Researcher: The target is the ABM domain-containing protein from Verrucomicrobiales, with this sequence: MADHSSVVSIHPYFKIHEGKLDEVKALLPEFVAKVEDEEAALYYNFTLNGDELFCREGYVGAAGALAHVENVGPELDLLFSLVEMTRMEIHGPAEELEKLREPFAALNPTWWNYQCGLTGQGE
The starting minibinder has this sequence: MKLSPEAEKLLEELIEEAKKSNFYKAVLKNGPSLEEVLQFMIFTKIRSRRGFTPEQKEAAKEVLEYLKEKLKQ

Backbone model:
């Protein structure tokens, strides 16, 4: 059972290029198929608001977040021909976020330190 | 030169990948240096099941130290 207090979540915001919405929609299930074999992925959900795309994604710790980016490399390559990333947030416990500051620096995210929340059910 | 032949080869491969990928090209356009993007790539590949072989992991550690020294300026 995953410890939700250690969840690292990534919050990418994308603007879809004009005329590309259908191509983006067709690509999203390919991302999901790749994530299905990521042991550290806790949830992974794409949402749309018009021409804006967002992903609600969470991982067991910093290592899970890093592994995900490589795992979906081909899909990211295709996606970035169709969208621009306009904002990225990384949320999680301060200790886990410190592990990510150097690795994720190139993506220039904003950092959101975990304060409190619902922890695992069934404990 | 401070890199072993294995590390030099890995560095060249990572540079080629960074220059060909739409994702890494977009990242490079928005501010970070090539060295910063290469660090990011190494960090993701070390954690990925599809990333590096054990031999590549050793070379990657060497490349990572080299990149850190270049960035400390």
């Amino acid at each position: 059972m995953a410890d939700h207090s250690s969840v690292v979540s990534i919050h990418p915001y994308f603007k879809i290029h004009e005329g590309k919405l259908d191509e983006v929609k067709a690509l999203l299930p390919e991302f999901v198929a790749k994530v299905e074999d990521e042991e550290a992925a806790l949830y992974y959900n794409f949402t749309l608001n018009g021409d804006e795309l967002f992903c609600r994604e969470g991982y067991v710790g910093a290592a899970g977040a890093l592994a995900h980016v490589e795992n979906v490399g081909p899909e990211l390559d295709l996606l970035f021909s169709l969208v621009e990333m306009t904002r990225m947030e990384i949320h999680g416990p301060a200790e886990e976020l410190e592990k990510l500051r150097e690795p994720f620096a190139a993506l220039n995210p904003t950092w959101w330190n975990y304060q409190c929340g619902l922890t695992g059910q069934g404990e | 030169m401070k890199l072993s032949p294995e590390a030099e080869k890995l560095l060249e491969e990572l540079i080629e990948e960074a220059k060909k990928s739409n994702f890494y090209k977009a990242v490079l356009k928005n501010g970070p240096s090539l060295e910063e993007v290469l660090q990011f790539m190494i960090f993701t590949k070390i954690r990925s099941r599809r990333g590096f072989t054990p031999e590549q992991k050793e070379a990657a550690k060497e490349v990572l130290e080299y990149l850190k020294e270049k960035l400390k300026q």
Every structure here, and every gain or loss in binding, is a computed prediction rather than a measurement. Round one makes two mutations to the binder, N22H on helix 2 and S48D in the loop after helix 3. How does the pair do?

Modeller: Predicted affinity is much lower, so the starting design remains the current lead. Asn22 hydrogen-bonds to target Asp77 through both its side chain and its backbone, and Ser48 packs against target Glu70. With both changed, the complex has no reliable predicted pose, so the new contacts can't be read. An acid at 48 would probably be repelled by Glu70, but the pair can't be split.

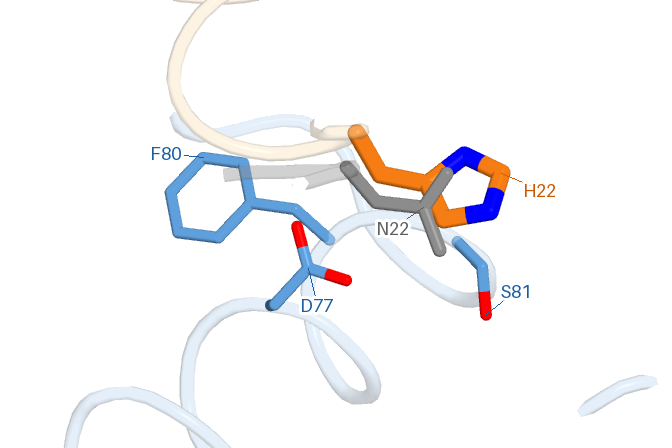
The binder's N22H mutation beside target Asp77, Phe80 and Ser81, with the old side chain in gray, the new one in orange and the target in blue. In every panel, a dashed line is a polar contact in that particular model; a bond that most other predictions lack is treated as absent in the text.

Researcher: Next is K45H, alone, on helix 3. What does the lysine do there?

Modeller: The mutation is predicted to destabilize the complex strongly, and the lead stands. Lys45 packs along target Glu70 and forms a salt bridge with it. Histidine is shorter and often uncharged, so it probably answers that acid less well. The predicted pose is too uncertain to show what replaces the contact.

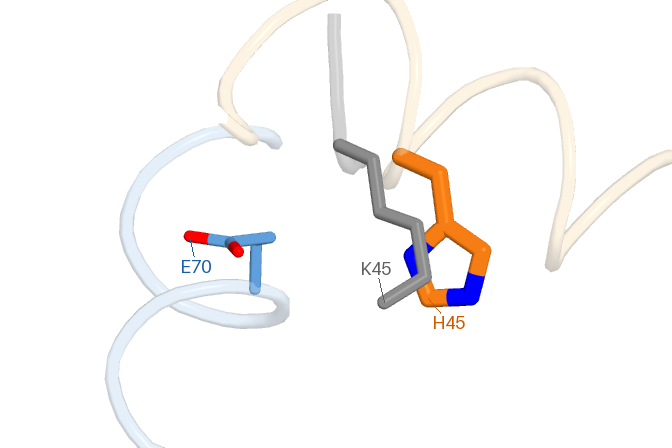
K45H on the binder, with target Glu70.

Researcher: Round three is F23M, on helix 2. Can a flexible apolar side chain stand in for the aromatic ring?

Modeller: It scores below the current lead, a plain loss but not a collapse, and is dropped. Phe23 packs on target Leu76, Phe80 and Leu107. Met23 keeps the first two and loses Leu107, while neighbouring Val27 loses Leu107 as well. The slimmer side chain probably fills this greasy pocket less completely.

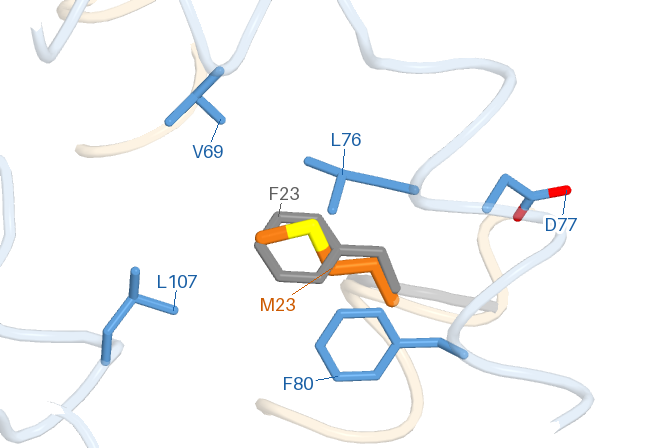
F23M on the binder, with target Val69, Leu76, Asp77, Phe80 and Leu107.

Researcher: V37D comes next, near the start of helix 3. Val37 only grazes target Ala106, so does its identity matter?

Modeller: Predicted affinity falls sharply, and Val37 stays. The complex loses its dependable pose, which leaves no new contacts to compare. One likely reason is that a charged aspartate is poorly suited to the apolar surroundings of Ala106, even where the original contact is slight.

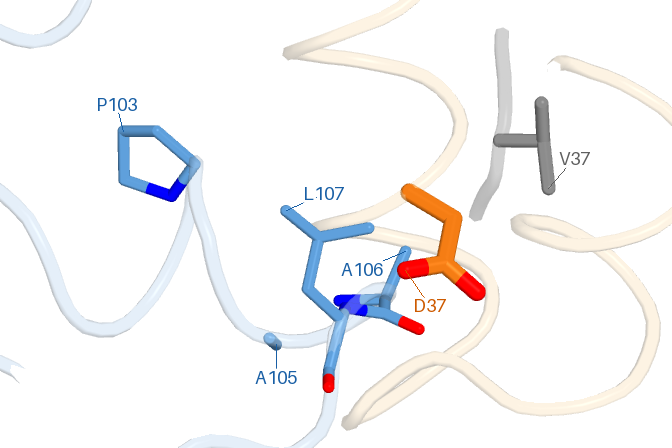
V37D laid onto the earlier design's pose, with target Pro103, Ala105, Ala106 and Leu107.

Researcher: Round five pairs F43Y on helix 3 with K68R on helix 4. What happens?

Modeller: The pair scores above the current lead and replaces it. Tyr43 keeps the packing of Phe43 on target Glu102 and Pro103, and adds a hydrogen bond to Glu102. Residue 68 had no steady contact as lysine; as arginine it packs on Glu102 and forms a salt bridge with it. Extra polar and charged partners for that acid may explain the gain, but this round can't say which mutation earns it.

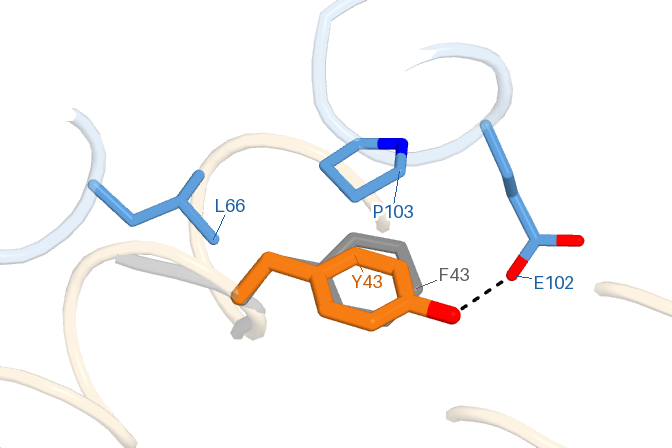
F43Y on the binder, with target Leu66, Glu102 and Pro103.

Researcher: Now V27F on helix 2 together with F40I on helix 3. Both sites are apolar before and after. Does the swap hold?

Modeller: No, the pair is predicted to destabilize the complex by a wide margin, so neither is kept. In the lead, Val27 packs on target Ala106 and Leu107, while Phe40 covers Val69, Phe104 and Leu107. No trustworthy pose survives the double change. Altered side-chain size and shape in a packed area is a plausible cause, though blame can't be assigned to either mutation.

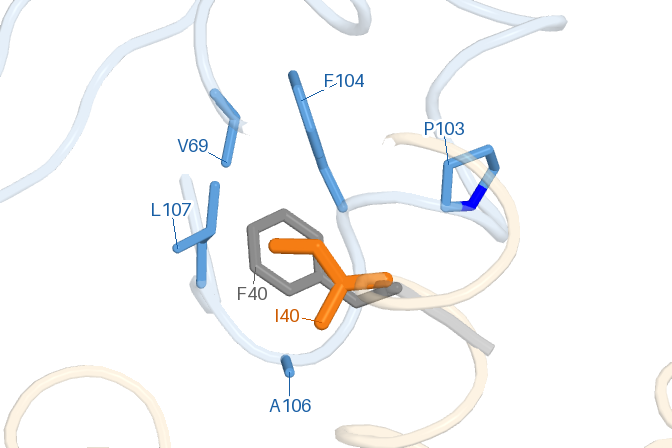
F40I on the binder, with target Val69, Pro103, Phe104, Ala106 and Leu107.

Researcher: R50H changes the loop after helix 3. Arg50 has a salt bridge with target Asp37 and a hydrogen bond to Asn71. Are they worth much?

Modeller: Predicted affinity is essentially unchanged, so the lead keeps its arginine. His50 merely brushes Asn71, and both polar contacts are gone. Arg50 also sits close to target Lys34, a like charge, which may offset part of what the salt bridge offers.

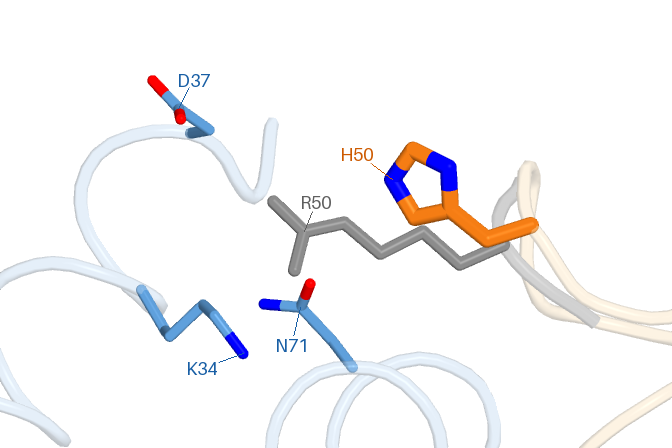
R50H on the binder, with target Lys34, Asp37 and Asn71.

Researcher: The next pair is F23L on helix 2 and T44F on helix 3. How does it compare?

Modeller: Far below the lead in predicted affinity, and it is discarded. Phe23 fills the area around target Leu76, Phe80 and Leu107, and Thr44 packs on Leu66 and Val69. The pair shrinks one side chain and enlarges the other, which probably upsets the fit. The pose is too doubtful to show how, or which mutation does more harm.

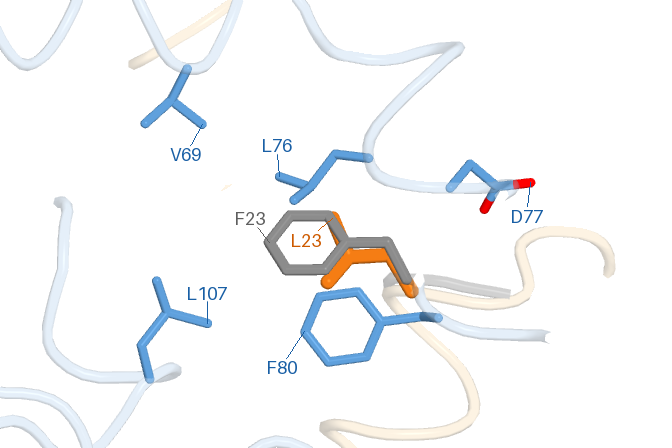
F23L on the binder, with target Val69, Leu76, Asp77, Phe80 and Leu107.

Researcher: Round nine joins Y43I and R47Q, both on helix 3. What do they change?

Modeller: The pair scores far below the current lead, which carries on unchanged. Ile43 still packs on target Glu102 and Pro103, and reaches Leu66, but the hydrogen bond to Glu102 is lost. Gln47 touches only Leu66, where Arg47 also covered Ala63 and Ala67. The loss of an aromatic ring at 43 and of coverage at 47 may both contribute.

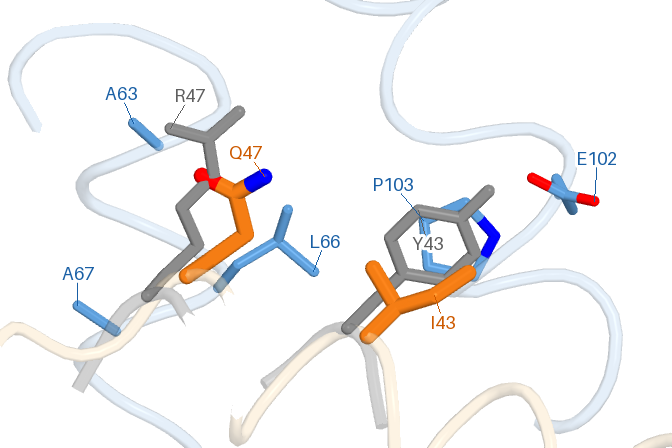
Y43I and R47Q on the binder, with target Ala63, Leu66, Ala67, Glu102 and Pro103.

Researcher: F40L returns to helix 3, this time as a single mutation. Does leucine suit the site?

Modeller: It does: predicted affinity is higher, and Leu40 enters the lead. The side chain gives up target Val69, keeps Phe104 and Leu107, and gains Ala106. Thr44 also picks up Glu70, while Val27 lets go of Leu107. Leucine is smaller than phenylalanine yet still apolar, and probably fits this surface more neatly.

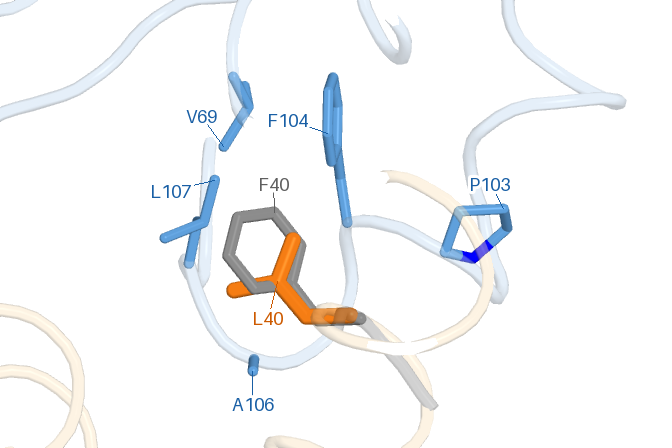
F40L on the binder, with target Val69, Pro103, Phe104, Ala106 and Leu107.

Researcher: Thr44 now packs on target Leu66, Val69 and Glu70. With an acid so near, what does T44R do?

Modeller: It is predicted to destabilize the complex severely, and Thr44 stays. Arg44 hydrogen-bonds to the backbone of Val69 but loses Leu66 and makes no contact with Glu70. Meanwhile Lys45 loses its salt bridge to that same acid. The long, charged side chain is probably too bulky here, and it costs an existing charge pair.

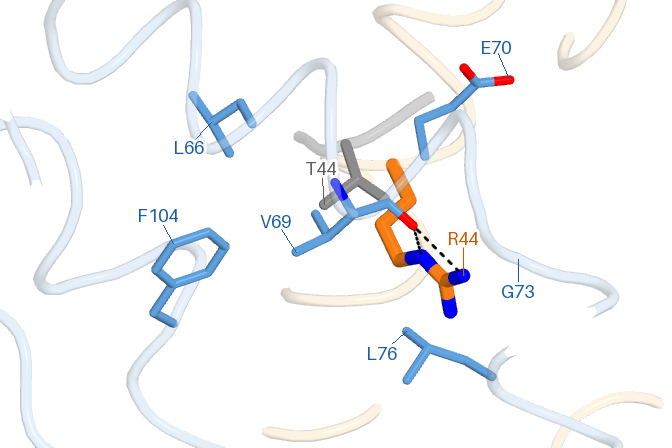
T44R on the binder, with target Leu66, Val69, Glu70, Gly73, Leu76 and Phe104.

Researcher: Next is G51N, in the loop after helix 3. Gly51 hardly meets the target at all. Is the site free to change?

Modeller: Apparently not, since the mutant scores below the lead and is set aside. Asn51 has no steady target contact, but Lys45 loses its packing on Glu70 and Arg50 its hydrogen bond to Asn71. Glycine allows backbone shapes that other residues resist, so the mutation may disturb the loop.

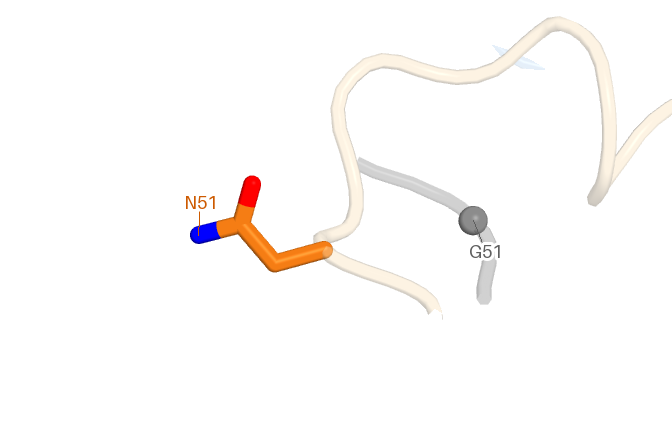
G51N with the old binder laid onto the new pose, where no target residue is close enough to be drawn.

Researcher: L40V on helix 3 is joined by K72E at the far end of helix 4. What is the result?

Modeller: A large drop in predicted affinity, so Leu40 and Lys72 remain. Leu40 packs on target Phe104, Ala106 and Leu107; Lys72 has no steady contact to lose. Valine's shorter side chain may cover that patch poorly, but the predicted pose is unreliable and K72E can't be cleared of blame.

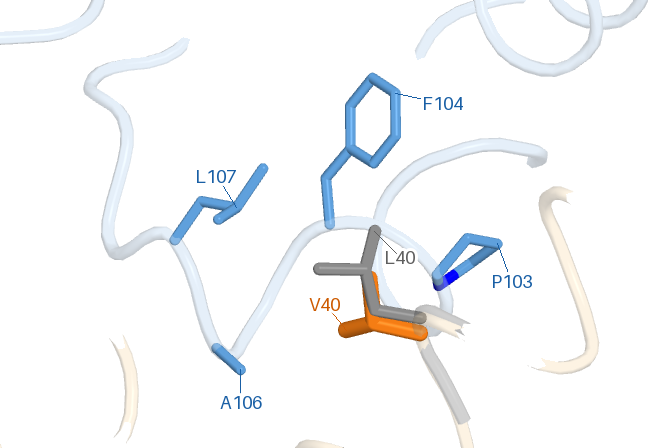
L40V on the binder, with target Pro103, Phe104, Ala106 and Leu107.

Researcher: Then L40R, alone, tests charge at the same site. How does it fare?

Modeller: It scores far below the current lead, and leucine is retained. Again no firm pose emerges. Burying arginine's charge against Phe104, Ala106 and Leu107 is probably costly, because those side chains offer it no opposite charge.

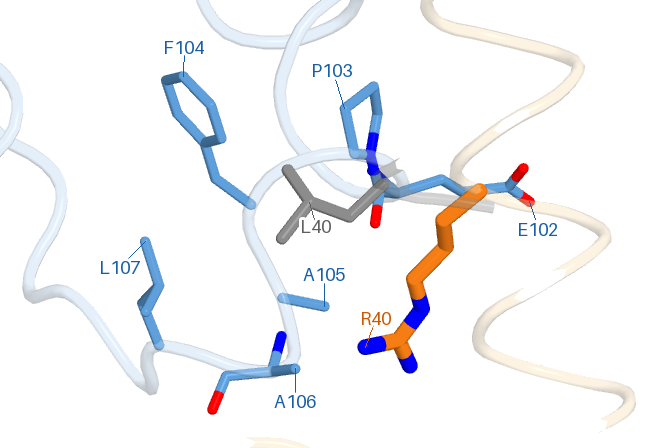
L40R on the binder, with target Glu102, Pro103, Phe104, Ala105, Ala106 and Leu107.

Researcher: F23L comes back, now with K45S on helix 3. What do these two do?

Modeller: Predicted affinity is lower, and the lead survives. Leu23 keeps target Phe80 but loses Leu76 and Leu107; Ser45 loses the salt bridge and only skims Glu70. New hydrogen bonds to Asp77 and Glu102 appear elsewhere, evidently without making up the difference. Less apolar cover and a missing charge are both likely factors, and they can't be separated.

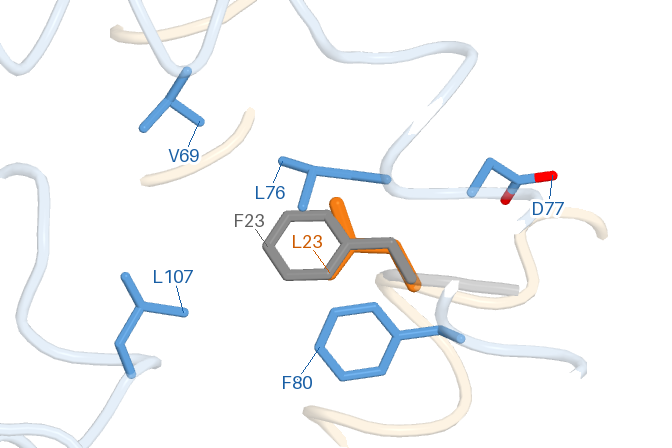
F23L on the binder, with target Val69, Leu76, Asp77, Phe80 and Leu107.

Researcher: Y43F removes the tyrosine's hydroxyl. Does its hydrogen bond to Glu102 matter?

Modeller: The two score about level, so Tyr43 simply stays. Phe43 keeps the packing on Glu102 and Pro103, while Gln39 gains a hydrogen bond to Glu102 and Asn22 one to Asp77. Those may compensate for the lost hydroxyl. The result also suggests that F43Y alone may not account for round five's gain.

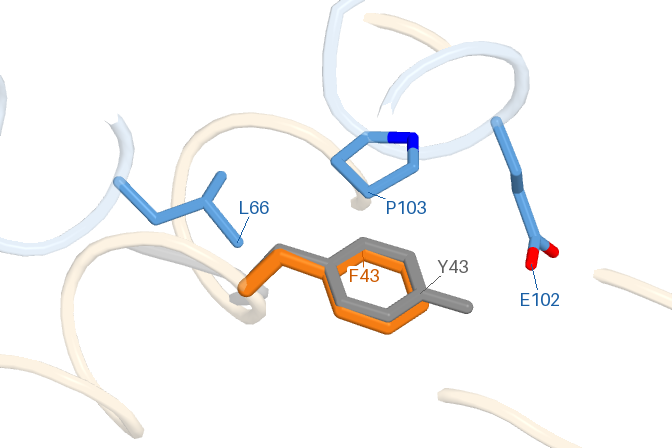
Y43F on the binder, with target Leu66, Glu102 and Pro103.

Researcher: V37I and Q39H go together, both on helix 3. Is this a gentler change?

Modeller: Not in the predictions, where the complex is strongly destabilized and the lead is left as it was. Ile37 still just grazes Ala106, and His39 keeps packing on Glu102 while adding a hydrogen bond to it. Leu40 loses Ala106, but the contacts don't really explain so large a fall.

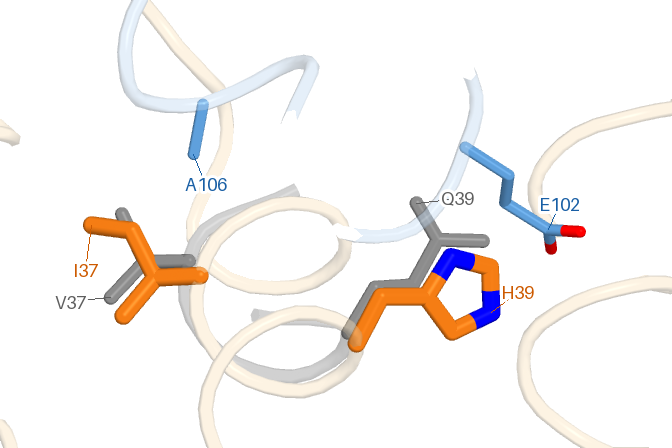
V37I and Q39H on the binder, with target Glu102 and Ala106.

Researcher: A26S on helix 2 is paired with R47A on helix 3. What comes of that?

Modeller: The pair is predicted to stabilize the complex, and it becomes the new lead. Ser26 still packs on target Phe80. Ala47 gives up Ala63 but holds Leu66 and Ala67, and Asn22 gains a hydrogen bond to Asp77. A small apolar residue may suit that patch better than a charged one, though the credit is shared.

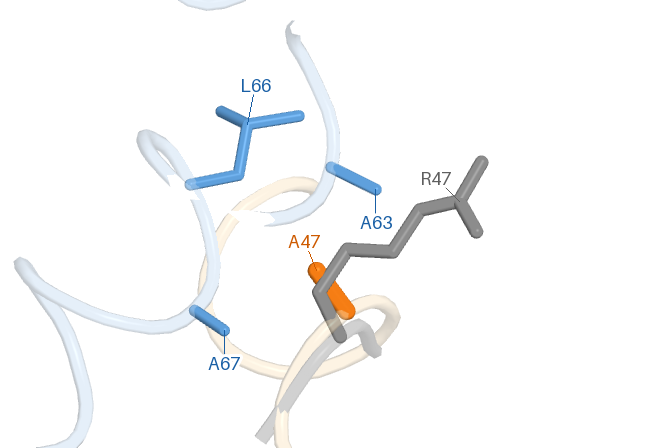
R47A on the binder, with target Ala63, Leu66 and Ala67.

Researcher: Which design finishes best?

Modeller: This last one, carrying F43Y, K68R, F40L, A26S and R47A, with predicted affinity far above the start. Its sequence is: MKLSPEAEKLLEELIEEAKKSNFYKSVLKNGPSLEEVLQLMIYTKIASRRGFTPEQKEAAKEVLEYLREKLKQ

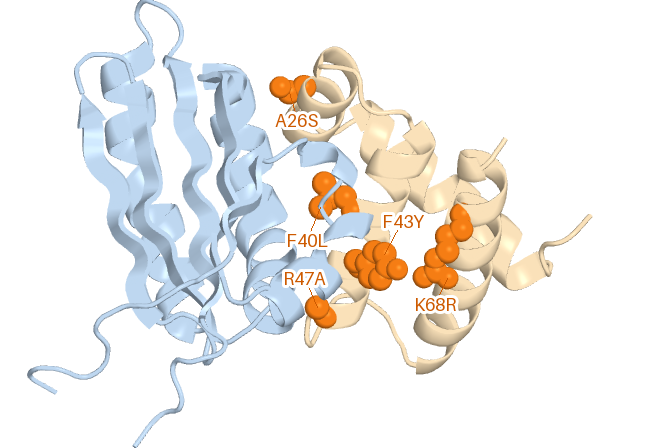
The whole final complex, with the target in pale blue, the binder in pale orange and the side chains that differ from the start as orange spheres.

Researcher: So what does this target want from a binder?

Modeller: The predictions favor an apolar core flanked by matched charges. Position 23 wants phenylalanine: methionine alone lowers predicted affinity, and leucine does no better in either pairing. Position 40 wants leucine; phenylalanine is workable, arginine is strongly disfavored, and isoleucine and valine fail in pairs. Position 43 accepts tyrosine or phenylalanine alike, while isoleucine fails alongside R47Q.

Near target Glu70, keep Lys45 and a compact Thr44. Near Glu102, Arg68 looks useful, though it was only tested together with F43Y. Asn22 is worth keeping for Asp77, but its replacement was never tried alone. Alanine at 47 looks promising, with the same doubt because A26S came with it.

Avoid an acid at 37, and be wary of one at 48. Leave Gly51 alone, even though it hardly touches the target. Position 50 seems more forgiving, since histidine matches arginine there.